The target was 6-carboxy-5,6,7,8-tetrahydropterin synthase.

Target sequence: MYELEKTFHFEAGHVLEYHDGKCRGPHGHSYTLTVKIRSNTLIASGPKMNMVQDFSDISAIVKPMIEKHLDHKWLNDSLNTKTPTTEVIVKWIYDYLEPRLPLLYSICISETASSKVTYTRS

Starting minibinder: NDDFRIIKENKTKDGYILLAIRAKKGHKYNKEEDRKILEELAKDEGFELLSINHKKKDGRHHFFVIITPIQ

All structures and outcomes here were computed, not measured.

Following Tyr16Asp and Ile66Leu, the binder was predicted to bind more weakly, so the starting design remained the incumbent. Tyr16 had rested against target Pro26 and Trp74, and Ile66 against target His27. The variant could not be placed reliably, though a small, charged aspartate would plausibly cover those rings poorly.

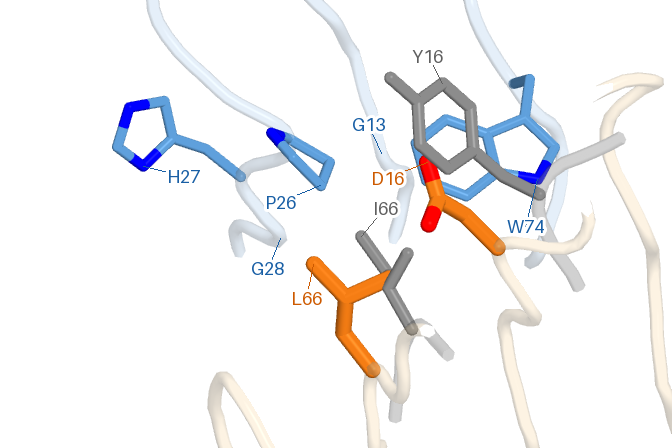
Ile66Leu and Tyr16Asp near target Pro26, His27 and Trp74, with old side chains gray, new ones orange and target residues blue. The close-ups each come from a single predicted structure, whose polar contacts are dashed; the description keeps to bonds found in a majority of the models.

Asp2Phe with Phe64Leu seemed to help predicted binding, and this variant became the incumbent. Binder position 2 made no lasting contact either way. Leu64 kept the phenylalanine's contacts with target Glu11, Ala12 and His72 but left Gly13 and Gly28, while binder Asn53 gained contacts with target His29 and Ser30. The smaller side chain may have let the neighboring strand settle, but neither replacement was tested alone.

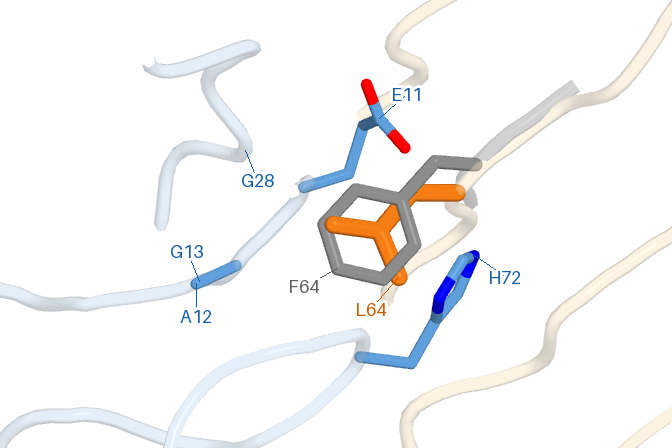
Phe64Leu beside target Glu11, Ala12, Gly13, Gly28 and His72.

With Thr12Ala, Ser51Asp and Asn53Val, the modelled grip tightened, and all three were carried forward. Ala12 still touched target Trp74. Asp51 kept the serine's hydrogen bond to the target's Gly28 backbone and also lay against His27. Val53 traded a hydrogen bond to target Ser30 for packing along Gly28, His29 and Ser30. Valine favors strands and may have suited this spot, though the credit was shared.

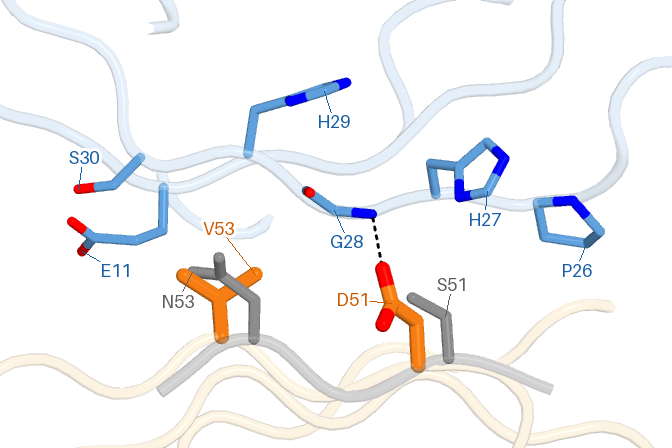
Asn53Val and Ser51Asp along target His27, Gly28, His29 and Ser30.

The next step, Tyr16His with Ile66Val, gave a predicted interface worse than the incumbent's. His16 still met target Pro26 and Trp74, but Val66, one carbon shorter than isoleucine, kept target Trp74 and lost His27. Reduced coverage of these rings was a possible cause.

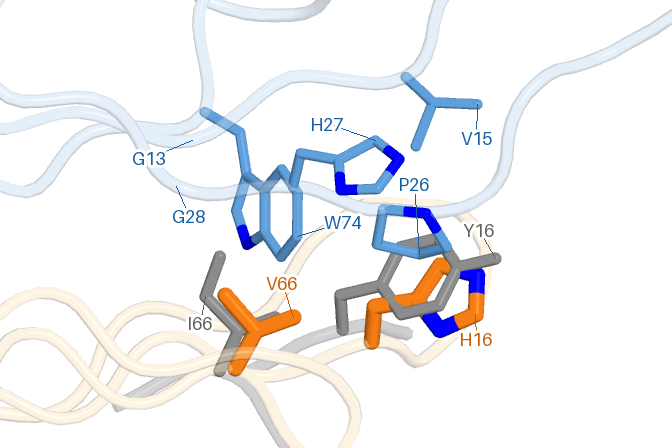
Ile66Val and Tyr16His near target Pro26, His27 and Trp74.

With Asp14Trp and Asp51Asn, the binder was predicted to grip far worse. Asp14, in a binder loop, had hydrogen-bonded to target Trp74, whereas Trp14 only grazed target Glu17. Asn51 gave up target His27 and Gly28 and bonded to the Pro26 backbone instead. Asparagine matches aspartate in size but is neutral and can donate hydrogen bonds, which may explain the switch.

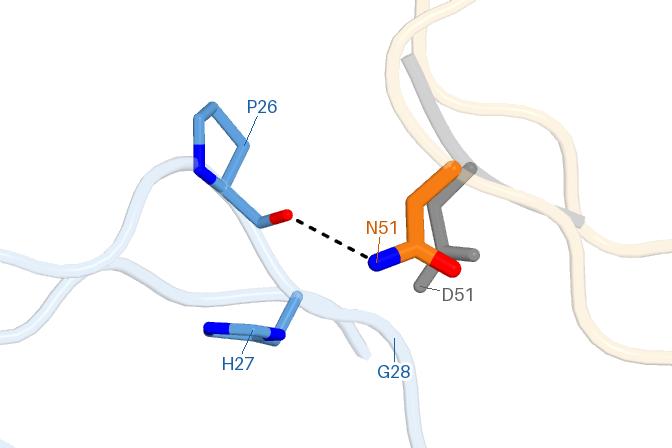
Asp51Asn beside target Pro26, His27 and Gly28.

The combination of Ala12Arg, Lys13Ala, Ala20Val and Leu64Glu seemed to hurt predicted binding badly. Arg12 formed a salt bridge with target Asp77, but Ala13 lost the lysine's packing and backbone hydrogen bond to that residue. Val20 stayed on target His72. Glu64 left target Ala12 and His72 and put a negative charge beside Glu11, making repulsion a likely contributor.

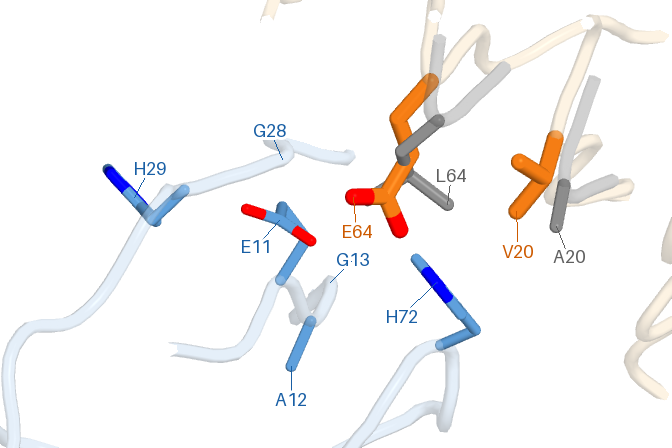
Leu64Glu and Ala20Val near target Glu11, Ala12 and His72.

Following Ala12Trp, Val53Tyr and Phe63His, the binder was expected to bind far more weakly. Trp12 spread over target Val15, Trp74, Asn76 and Asp77, but binder Lys13 lost Asp77 and binder Leu18 lost target Lys73. Tyr53 bonded to the target's Gly28 backbone while leaving His29 and Ser30. Binder position 63 remained peripheral. The added bulk appeared to displace existing contacts.

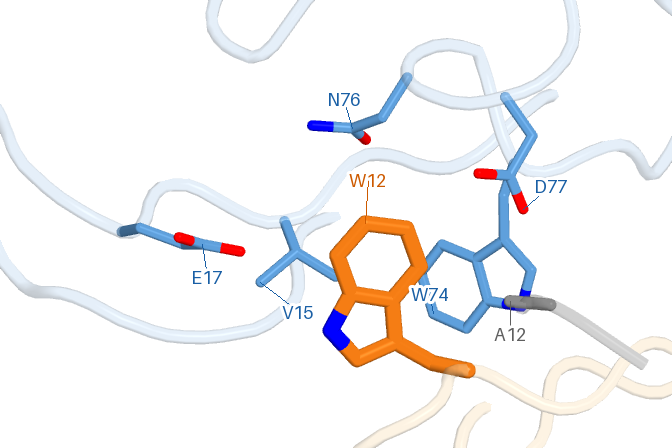
Ala12Trp among target Val15, Trp74, Asn76 and Asp77.

Leu18Ala, Ala20Leu and Phe63Leu together seemed to hurt modelled binding. Leu18 had packed against target Lys73 and Trp74, and the shorter alanine reached neither. Leu20 kept target His72, which binder position 63 still only brushed. The lost hydrophobic packing at 18 was the most visible explanation.

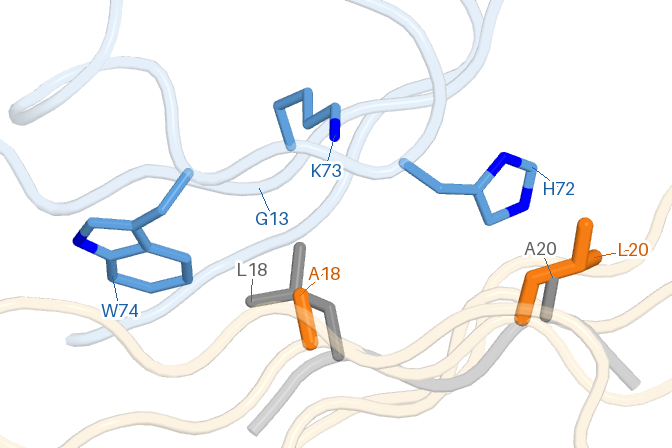
Leu18Ala and Ala20Leu near target His72, Lys73 and Trp74.

With Ala20Leu and Lys55Thr, the predicted grip neither tightened nor loosened, and the incumbent stayed. Leu20 touched target His72 as alanine had, and Thr55 exchanged a salt bridge with target Glu11 for simple packing. That bridge looked dispensable, and Leu20 now seemed an unlikely cause of the previous step's loss.

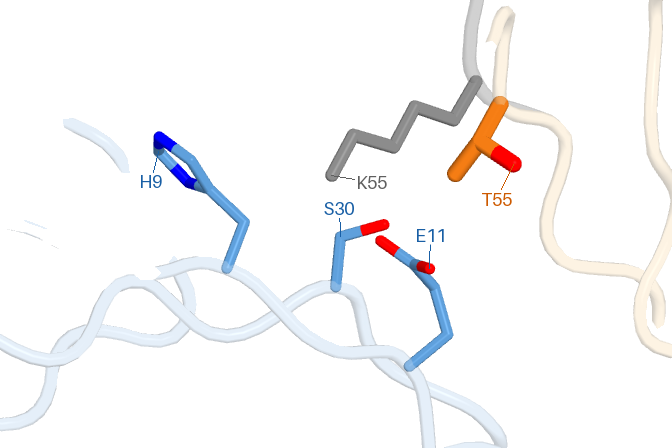
Lys55Thr near target His9, Glu11 and Ser30.

For Leu50Arg with Leu64Glu, the computed interface was far worse than the incumbent's. Leu50 had covered target Pro26, and Leu64 target Glu11, Ala12 and His72. No dependable pose emerged, but both replacements put charge where hydrophobic packing had been, and Glu64 may again have been repelled by Glu11.

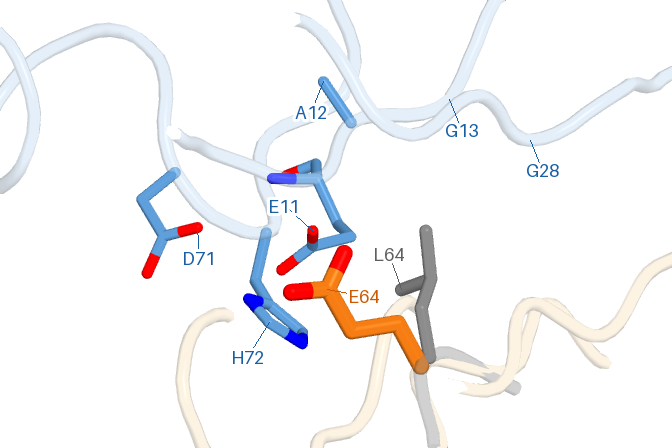
Leu64Glu, laid onto the earlier design's pose, near target Glu11, Ala12 and His72.

With Ala12Trp, Tyr16Lys and Leu64Ile, the binder gripped far worse in the prediction. Trp12 again reached target Asp77 while binder Lys13 lost it, suggesting that the two competed. Lys16 still touched target Pro26 and Trp74, though without a ring to lay against them. Ile64 lost target Ala12, and binder Asp51 slipped off target His27.

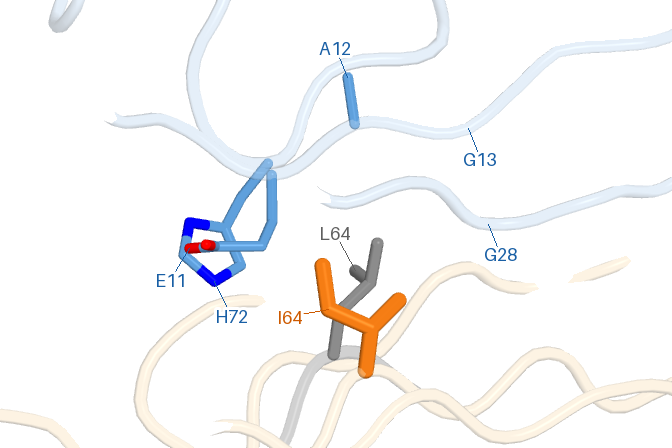
Leu64Ile beside target Glu11, Ala12 and His72.

The set of Ala20Arg, Leu41Met, Lys55Ala and Lys57Arg seemed to help predicted binding and became the incumbent. Arg20 kept target His72 and added a salt bridge to Asp71. Arg57 bridged to target Glu11, which Lys57 had not steadily reached, while Ala55 gave up its predecessor's bridge and simply packed there. Met41 stayed off the interface, and binder Lys8 gained bonds to target Glu67. Better pairing with these acidic residues was a plausible reason for the gain.

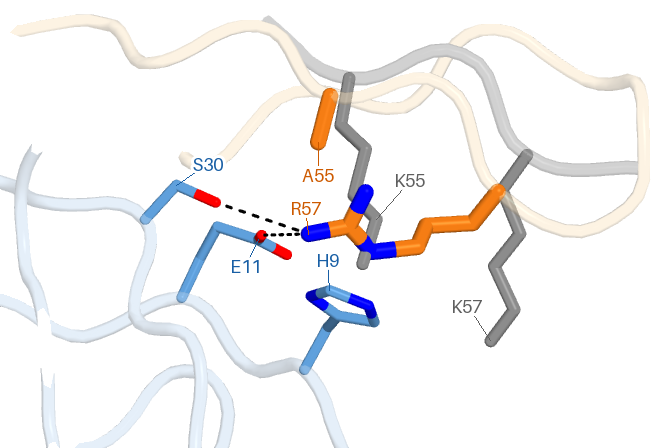
Lys57Arg and Lys55Ala near target His9, Glu11 and Ser30.

Following Arg57Lys and Leu64Phe, predicted binding was about as strong as before, and neither was kept. Lys57 hardly reached target Glu11 and binder Lys8 lost target Glu67, while Phe64 regained target Gly13 and Gly28. These effects may have cancelled, or each may have been small. Either way, leucine's advantage over phenylalanine remained unproven.

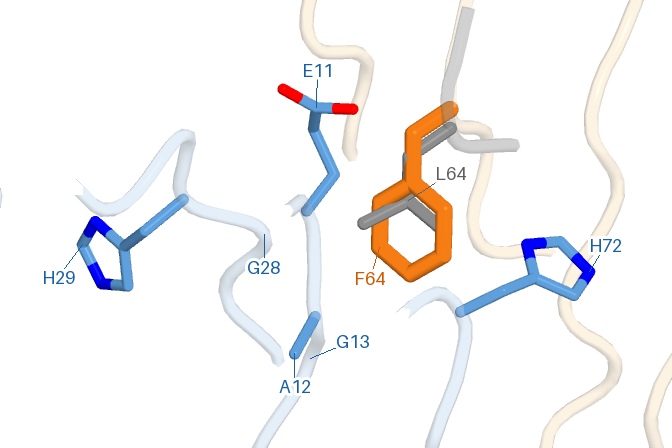
Leu64Phe beside target Glu11, Ala12, Gly13, Gly28 and His72.

Ala12Val with Phe63Leu seemed to hurt computed binding. Val12 touched target Trp74 just as alanine had, and Leu63 lost a faint contact with target His72. Binder Lys8 shed bonds to target Glu67 and Asp71, but it had done so in the previous step without penalty, so the contacts did not explain this result.

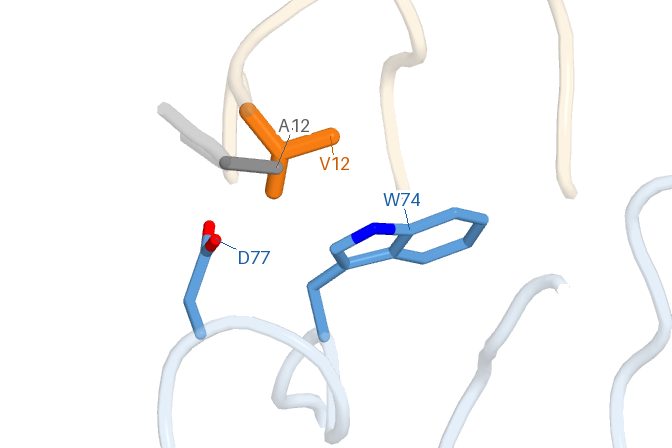
Ala12Val near target Trp74 and Asp77.

With Lys13Arg, Tyr16Phe, Asp51Arg and Leu64Met, the modelled grip loosened sharply. Arg13 abandoned target Asp77 for a salt bridge with Glu17. Arg51, like Asn51 earlier, left target His27 and Gly28 for the Pro26 backbone. Phe16 and Met64 kept their predecessors' contacts and added target Cys23 and Gly28, respectively, so positions 13 and 51 were the likelier culprits.

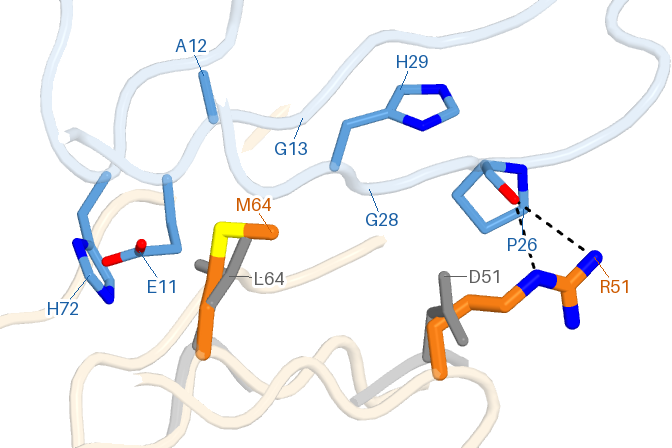
Leu64Met and Asp51Arg near target Glu11, Pro26, Gly28 and His72.

Val53Leu with Phe63Leu gave a predicted interface far worse than the incumbent's. Leu53 kept target His29 but moved off Gly28 toward Glu11 and Ser30, perhaps because it was too long to sit close to the glycine. Leu63 only skimmed target His72, though an effect on the binder's own fold could not be excluded.

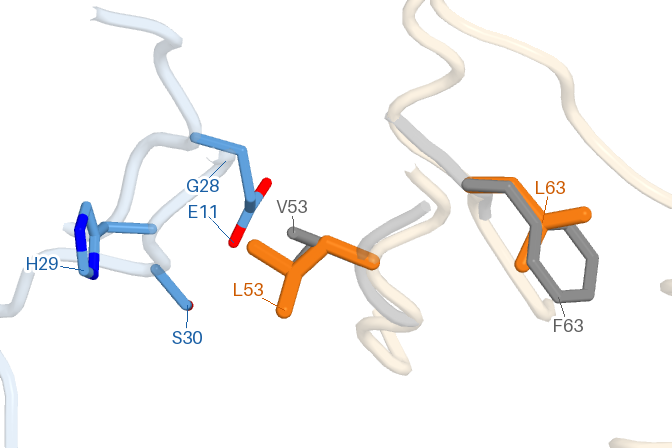
Val53Leu and Phe63Leu, with target Glu11, Gly28, His29 and Ser30.

With Asp14Ser and Arg57Lys, the binder was predicted to grip about the same, and the incumbent stayed. Ser14 lost the hydrogen bond to target Trp74, while Lys57 this time bridged to both target Glu11 and Asp71. Neither Asp14's bond nor arginine specifically at 57 appeared essential.

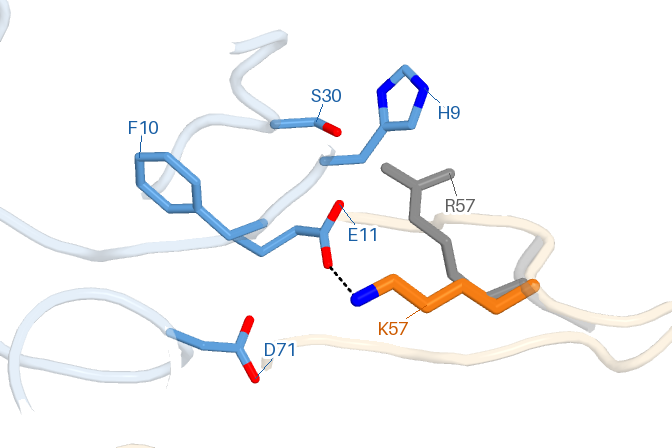
Arg57Lys near target Glu11 and Asp71.

The combination of Leu19Ile, Arg57Gln and Ile66Gln seemed to hurt predicted binding severely. Leu19 had been marginal, near target His72. Neutral Gln57 could not replace the salt bridge to target Glu11, and Gln66 put a polar group where isoleucine had covered target His27. With no trustworthy pose, the cause remained uncertain.

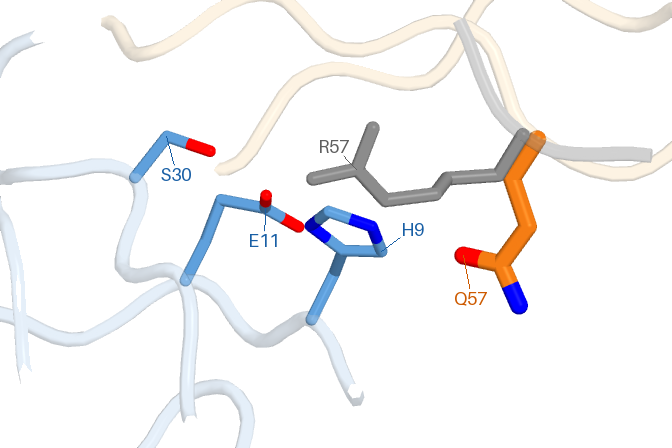
Arg57Gln, laid onto the earlier design's pose, near target His9, Glu11 and Ser30.

The best design overall was the one reached with Ala20Arg, Leu41Met, Lys55Ala and Lys57Arg, which also carried Asp2Phe, Thr12Ala, Ser51Asp, Asn53Val and Phe64Leu. It had a confidently modelled interface and was predicted to bind far better than the start.

Its sequence: NFDFRIIKENKAKDGYILLRIRAKKGHKYNKEEDRKILEEMAKDEGFELLDIVHAKRDGRHHFLVIITPIQ

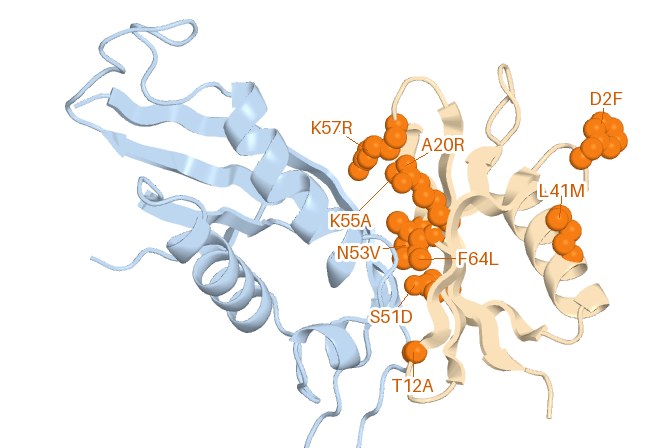
The final complex, with the target pale blue, the binder pale orange and side chains that differ from the start as orange spheres.

Most replacements came in groups, so these preferences were inferred. The predictions favored hydrophobic packing from the binder's strands: Tyr16 and Leu18 around target Trp74, Leu50 on Pro26, Ile66 on His27, and leucine or phenylalanine at 64 against Glu11, Ala12 and His72. They favored compact residues at binder positions 12 and 53, namely alanine and valine, with Asp51 bonded to the target's Gly28 backbone and Lys13 holding target Asp77. Positive side chains at binder positions 8, 20 and 57 suited the target's acidic Glu67, Asp71 and Glu11.

The predictions disfavored variants with bulk at binder positions 12 or 53, glutamate at 64, a truncated Leu18, or substitutes for Tyr16, Asp51, Phe63 or Ile66. New contacts generally failed to pay when they came at the expense of those with target His27, Gly28 or Asp77.